A nanobody against a bacterial response regulatory domain

The starting design is a 126-residue nanobody that sits against its target, a response regulatory domain-containing protein from an unclassified bacterium, mainly through CDR2 and CDR3. All structures here are predictions, and every effect on binding is computed from them, not measured. Numbering is sequential along each chain.

Target: MSKIKVMFSSRPKLLSDIIRNMIERQSDMIVVGEVIDPIELIFALRDTDVDVVIITPHKANGEPRICGQLLKENPKMRILILTGESESVHIYQSGSRPEKIERPTEQIIIDVIRNHN

Starting nanobody: QVQLVESGGGLVQAGGSLRLSCAASGRTSDIISTGWFRQAQGKEREFVATIVKKSGRTYYTNSVKGRFTISRDDATNTVYLQMNSLKPEDTAIYYCAAAVFYRPGGYPIPENYDYWGQGTQVTVSS

Computed backbone of the complex, before any changes:
């Protein structure tokens, strides 16, 4: 059974460190890389196999423009946008409407990464 | 976890050719990219070339473009550096390096590589 390959943005650092530690405790997940600016994901995903991308944007809103391009080029991938300010996760994937989960627990985030309901 | 073994170094006259090999063993499925760096006596280690496993994309430092070719054999987990039109300035210890984690800054940065070989000496006489 192959591990779920996760890439994430490294800013803001406190939030990204919490998420990284949470993922690394899961035996079925592996972090395969990081980027500083989400625009770098365009190039990083061409060079690396990734199942889930976790973006922790600086601002609470307005991030999904890059998501369209990322999903077009990587149609089986899922994108999770986690903001500390809004206390929510937004989930983007091809063929589905974006989903929003308010105040997700750690287990909810893990279940979303696993593609569990 | 990943072991890298270089071979193919030696002494060659200017204008000559050498082919370096980097054989990878261990958890080679984790490799994202494999590259070559070189270090001349008294100098810092410098980037030569890298090949990305997934895309096959290659990158070269300017001084070797057109003379050196990096390639990969998936069946044997071996990366090659074909060095043609060698110059005395190419004299160095050549190191193979592998990255298993994508990091910002890209492939010319030695700190972005996780595993290193022991190096192989290339000496180009005039």

CDR3 lies along the target's V31 to I36 stretch. Its F101 and P104 rest on that segment, while Y102 pairs with it backbone to backbone and reaches the target's M7 and A44. CDR2 covers the end of a target helix and the loop that follows, L45 to D49. There the target's D47 is surrounded by the nanobody's V52, S55, R57 and Y107, with K54 alongside. From CDR1, I32 leans on the target's T48.

The first mutant is F101D+Y107L. In CDR3, F101 lies across the target's V31 to E34, and Y107 hydrogen bonds to D47. Predicted affinity decreases sharply, and no reliable complex emerges. An aspartate would replace a broad nonpolar ring with a negative charge near the target's E34, and leucine cannot make the hydrogen bond, but this pair cannot tell us which matters more.

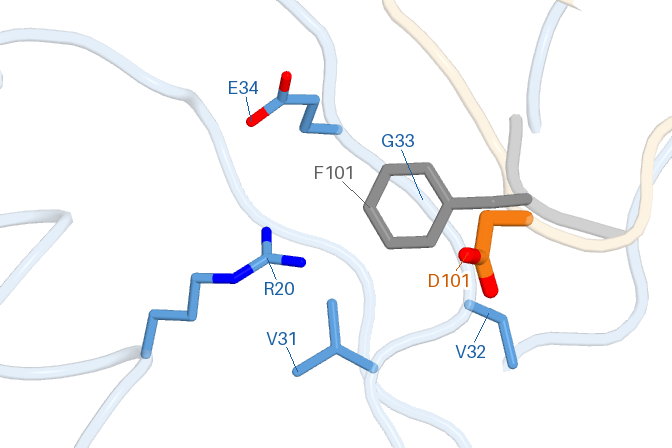
F101D laid onto the starting pose beside target R20 and V31 to E34, with the old side chain gray, the new one orange and target residues blue. Each close-up shows one of several predicted models, with close polar atoms joined by dashes; the text goes by what most predictions agree on, which may be fewer bonds.

Y107R alone replaces the tyrosine that bonds to the target's D47. Predicted affinity increases, making this the best design so far. The arginine finds no stable partner, and S55 also loses its bond to D47, so that bond from position 107 is evidently dispensable. Elsewhere, Y102 now packs against the target's E40 and the G105 backbone hydrogen bonds to it, although the nanobody's R27 comes near the similarly charged target K3. The benefit may be indirect, with CDR3 settling toward E40.

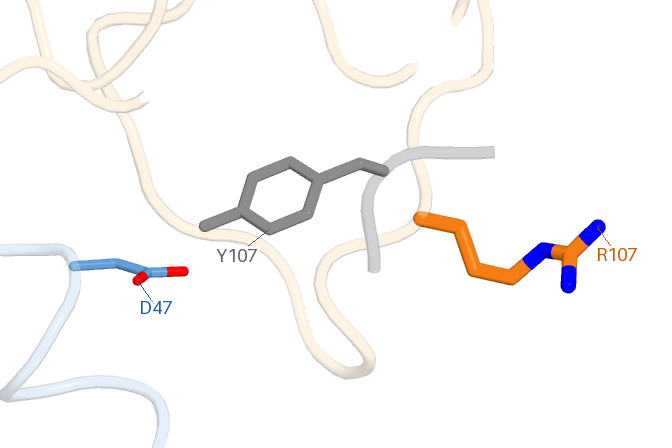
Y107R, shown with target D47.

On that background comes S55N+A99L. S55 in CDR2 now only grazes the target's R46 and D47, and A99 in CDR3 has no lasting contact. The pair increases predicted affinity, and both changes are carried forward. N55 hydrogen bonds to D47 and to the R46 backbone, and the nanobody's Y59 gains a bond to D47, while K54 loses its salt bridge to D49. L99 stays off the target. The amide's extra reach is a plausible explanation, though the leucine could contribute from within the nanobody.

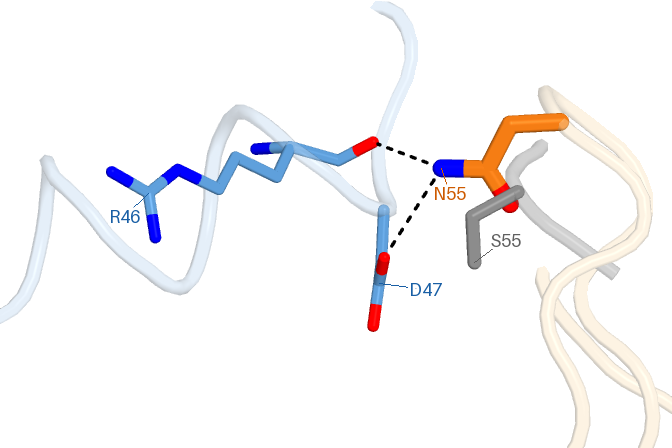
S55N, shown with target R46 and D47.

G105N puts a side chain on the CDR3 glycine whose backbone bonds to the target's E40. Predicted affinity decreases. N105 makes no stable contact, Y102 stops packing on E40, and Y59 lets go of D47, although the K54 salt bridge returns. Glycine may allow a backbone shape, or a close approach to the helix, that asparagine does not.

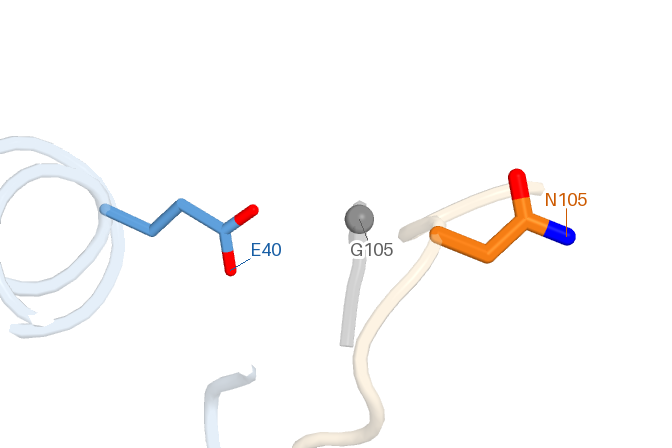
G105N, shown with target E40.

V100M+G105N combines the same replacement of the E40-bonding glycine with a change at V100, which only brushes the target's V32. Again predicted affinity falls below that of the best design so far. M100 reaches no further, N105 merely skims I36 and E40, and Y102 loses both its packing and a hydrogen bond to E40. The methionine apparently offers nothing to offset the missing glycine.

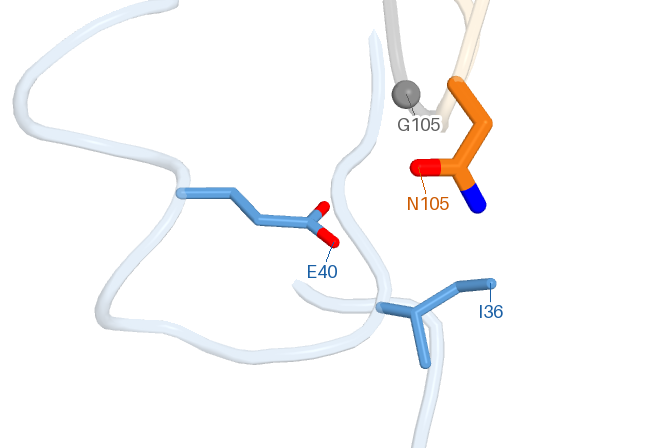
G105N, shown with target I36 and E40.

Y102F+G105N changes that glycine together with Y102, which packs against the target's M7, V35, E40 and A44, hydrogen bonds to E40, and pairs with the backbone of V32 and E34. The decrease in predicted affinity is large. F102 keeps the backbone pairing and the nonpolar contacts, but neither new residue holds E40. Since G105N alone costs less, the tyrosine hydroxyl probably matters in its own right.

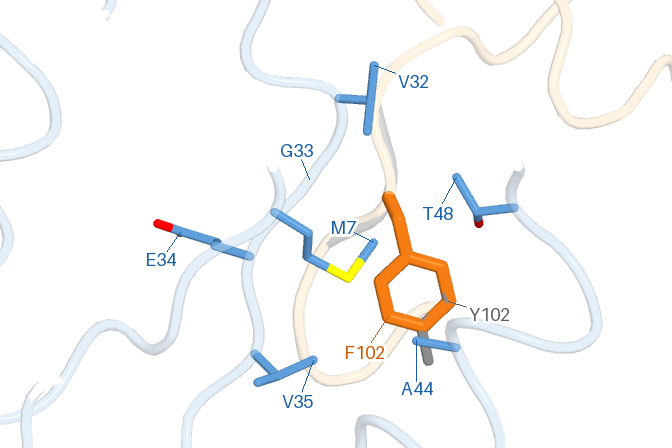
Y102F, shown with target M7, V32 to V35, A44 and T48.

Y59H+Y102W alters CDR2's Y59, which bonds to the target's D47, and the tyrosine lodged among M7, V35, E40 and A44. Predicted affinity is essentially unchanged, and neither change is kept. H59 has no lasting contact. W102 retains the backbone pairing, M7 and A44, and trades V35 and E40 for D47, while K54 regains its salt bridge. A large aromatic ring seems acceptable here, though opposing effects could be cancelling.

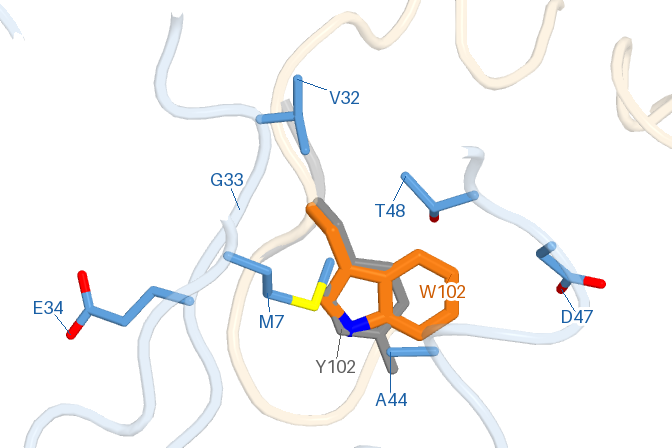
Y102W, shown with target M7, V32 to E34, A44, D47 and T48.

Y59D+G106N also removes the Y59 hydroxyl that bonds to D47, along with a CDR3 glycine that lightly touches the target's E40. Here predicted affinity increases, and this becomes the best design so far. D59 makes no stable contact, N106 only skims E40 and D47, and K54 recovers its salt bridge to D49. That bridge also returned in mutants that fared worse, so the contacts do not really explain the gain, and neither change can claim it alone.

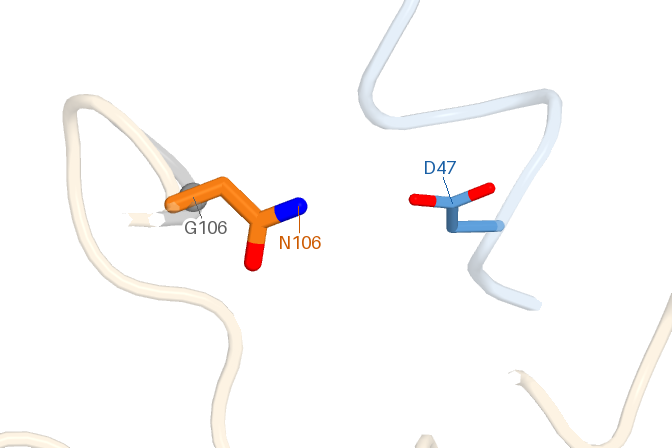
G106N, shown with target D47.

K54Y+Y102R changes a central residue in each loop. K54 lies along the target's R46 to D49, hydrogen bonds to the backbone of L45 and T48, and forms the salt bridge with D49, while Y102 occupies its site by M7 and A44. Predicted affinity decreases steeply, with no dependable placement of the nanobody. Tyrosine probably cannot replace a positive charge suited to the carbonyls and acid at a helix end, and arginine would bring charge into a largely nonpolar site. Either could be responsible.

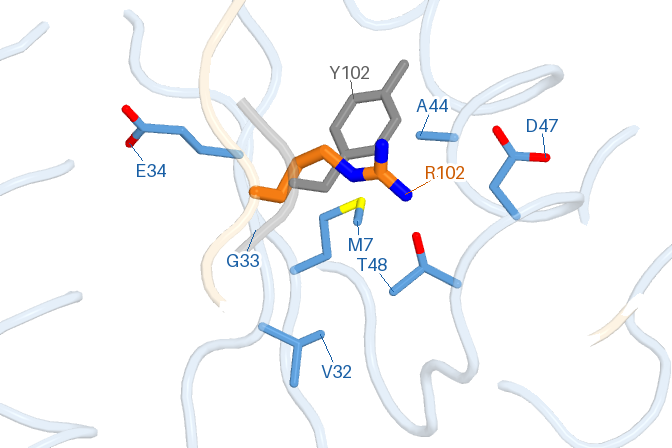
Y102R laid onto the earlier design's pose, with target M7, V32 to E34, A44, D47 and T48.

P104K replaces the CDR3 proline that rests on the target's E34, V35 and I36. This single change brings a large decrease in predicted affinity. The lysine only grazes E34 and E40, forming no salt bridge with either. Proline likely supplies both a compact nonpolar surface and a stiff turn, and a flexible charged chain provides neither.

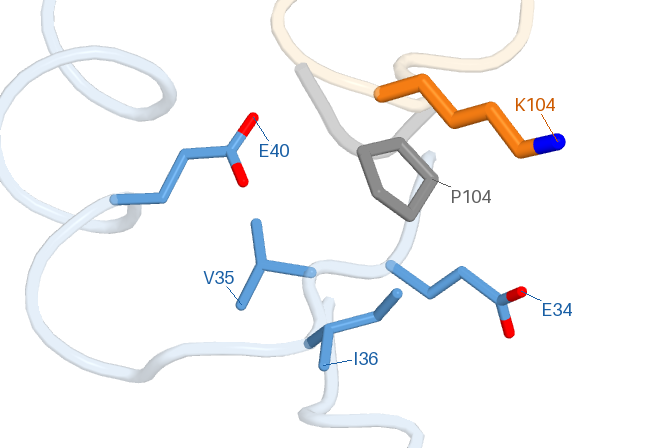
P104K, shown with target E34, V35, I36 and E40.

N55K+P104N exchanges the same proline, on E34 to I36, and the asparagine bonded to the target's R46 and D47. Predicted affinity again drops a long way. K55 finds no stable partner and N104 hardly reaches E40, and a new hydrogen bond from N106 to D47 does not compensate. Losing proline may be enough to explain this, but it is notable that neither lysine tried at 55 or 104 engages the nearby acids.

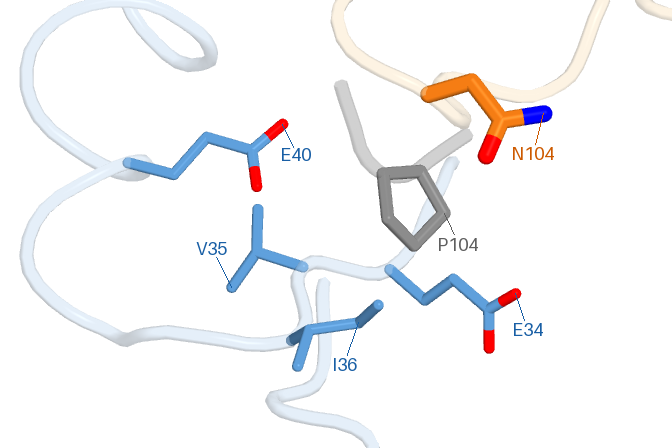
P104N, shown with target E34, V35, I36 and E40.

K54H+F101R replaces the lysine that holds the target's L45 to D49 and the ring covering V31 to E34. A large decrease in predicted affinity follows, and the complex can no longer be modelled with confidence. Histidine is shorter than lysine and mostly uncharged, and arginine is a poor match for valines. Both positions look important, but neither has been changed on its own.

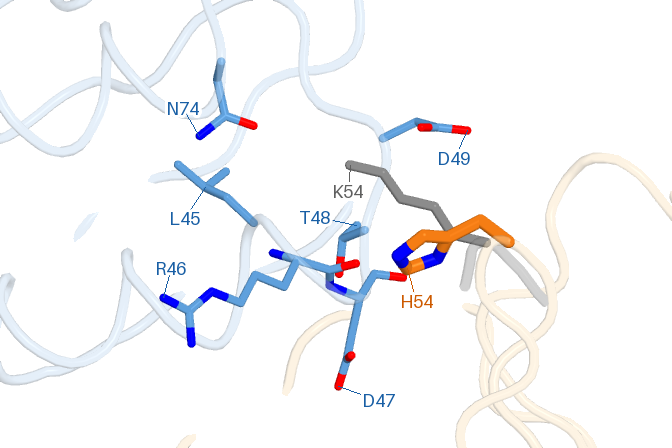
K54H laid onto the earlier design's pose, with target L45 to D49 and N74.

Y102M changes only the tyrosine that contacts the target's M7, V35, E40 and A44. Predicted affinity decreases. Methionine preserves the backbone pairing and still touches M7 and A44, but it gives up V35 and E40, and G105 loses its E40 bond as well. Being nonpolar is apparently not enough, and the tyrosine may also brace the neighboring turn.

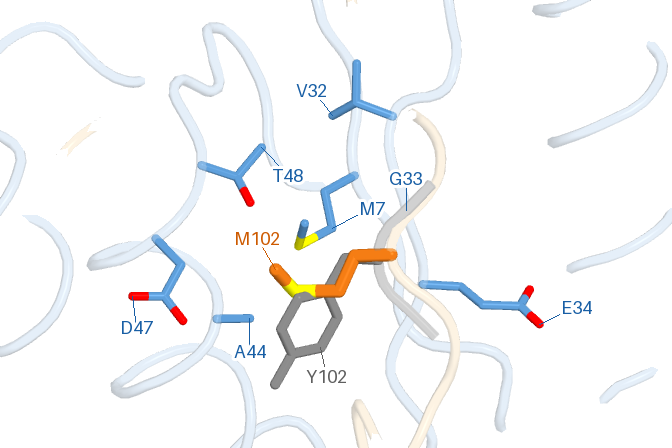
Y102M, shown with target M7, V32 to E34, A44, D47 and T48.

R57A+Y102F removes the CDR2 arginine that forms a salt bridge with the target's D47, and the hydroxyl of the tyrosine bonded to E40. The result is a decrease in predicted affinity. A57 is out of contact. F102 keeps M7, V35 and A44, but both it and G105 lose E40. Polar contacts disappear on both sides of the interface, and their costs cannot be separated.

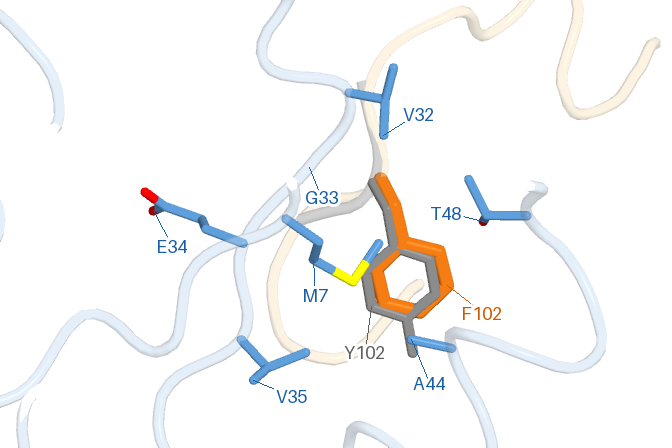
Y102F, shown with target M7, V32 to V35, A44 and T48.

G105A adds just a methyl group to the glycine bonded to the target's E40. Predicted affinity decreases, and the backbone hydrogen bond gives way to a glancing contact. With alanine and asparagine both unfavorable, this turn probably has little room, or little conformational freedom, for a side chain.

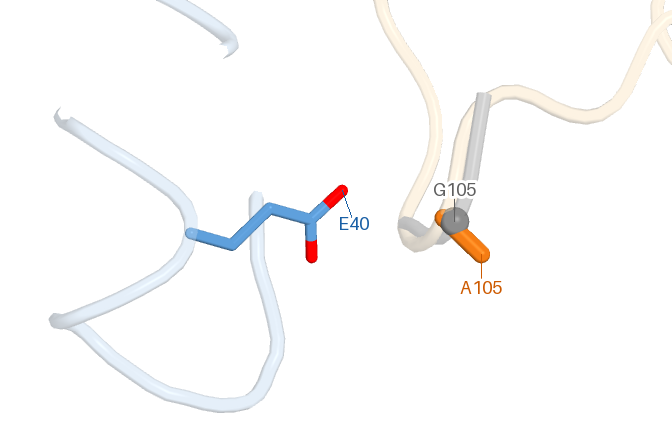
G105A, shown with target E40.

V52T+Y102Q makes polar substitutions at V52, which packs against the target's D47 from CDR2, and at the tyrosine beside M7, V35, E40 and A44. Predicted affinity decreases greatly. T52 still packs on D47. Q102 keeps the backbone pairing and A44 and gains a hydrogen bond to T48, but abandons M7, V35 and E40. K54 also loses its bond to the T48 backbone, and G105 its bond to E40. The contacts suggest an underfilled site at 102, though a share for V52T cannot be excluded.

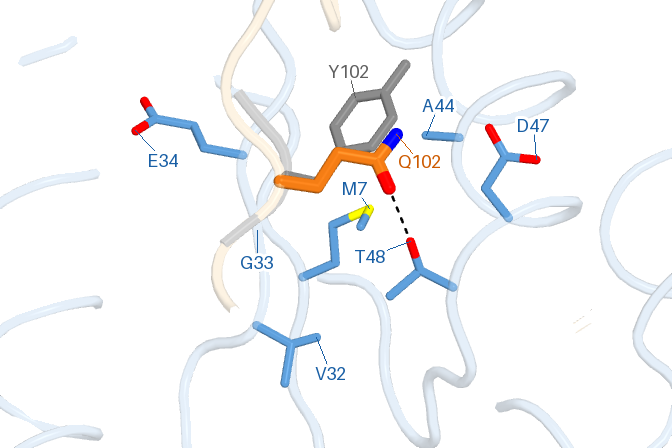
Y102Q, shown with target M7, V32 to E34, A44, D47 and T48.

N55S+N106G restores the starting residues where N55 bonds to the target's R46 and D47 and N106 skims E40 and D47. This reversal decreases predicted affinity. S55 falls back to a faint contact, and G106 only brushes E40. That fits a role for the N55 hydrogen bonds, although N106 leaves at the same time.

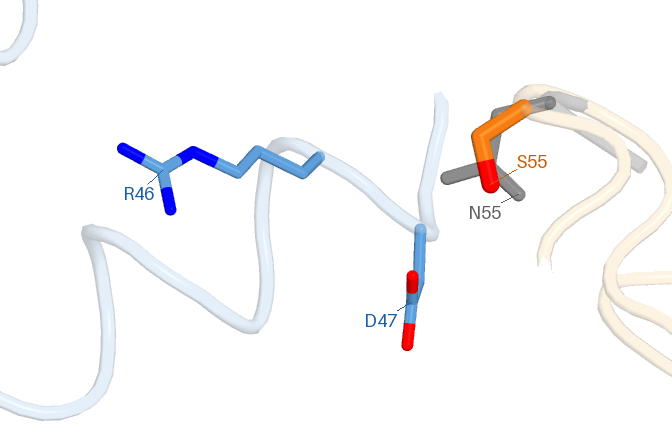
N55S, shown with target R46 and D47.

Y102I puts a branched aliphatic residue in place of the ring that meets the target's M7, V35, E40 and A44. Predicted affinity decreases. Like methionine, isoleucine keeps M7, A44 and the backbone pairing but misses V35 and E40. The nanobody's I32 gains contact with D47, while K54 loses its packing on R46 and its bond to the T48 backbone. A smaller residue here seems to shift the fit as far away as CDR2.

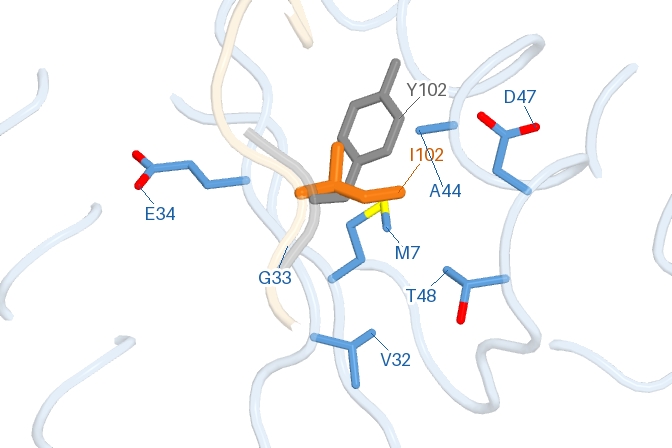
Y102I, shown with target M7, V32 to E34, A44, D47 and T48.

The best design overall is S55N+Y59D+A99L+G106N+Y107R. Its predicted affinity is much higher than that of the starting design, and its interface is modelled with confidence. Of the new residues, only N55 makes firm contact with the target.

Final nanobody: QVQLVESGGGLVQAGGSLRLSCAASGRTSDIISTGWFRQAQGKEREFVATIVKKNGRTDYTNSVKGRFTISRDDATNTVYLQMNSLKPEDTAIYYCAALVFYRPGNRPIPENYDYWGQGTQVTVSS

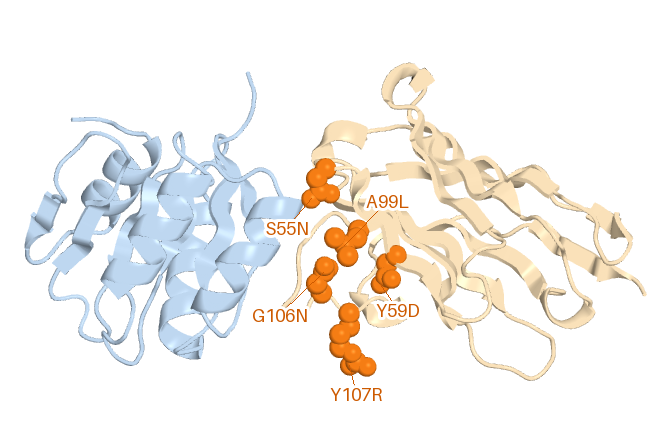
The whole final complex, with the target pale blue, the nanobody pale orange and the side chains that differ from the start as orange spheres.

The predictions favor a binder that holds two neighboring patches. Along the target's V31 to I36, they favor backbone pairing from position 102, with a large aromatic side chain against M7 and A44. Tyrosine also reaches V35 and E40, and tryptophan may be tolerated. Proline at 104 supplies compact packing, glycine at 105 lets the backbone bond to E40, and phenylalanine at 101 appears worth keeping. At L45 to D49, they favor lysine at 54, asparagine at 55 and arginine at 57, with V52 and I32 packing alongside, though the evidence here and at 101 comes from paired changes. Tyrosine bonds to D47 from 59 and 107 are dispensable, and arginine is preferred to tyrosine at 107. The predictions argue against smaller or nonaromatic residues at 102, side chains at 105, and trading the packing at 101 or 104 for charge merely because the target has acids nearby.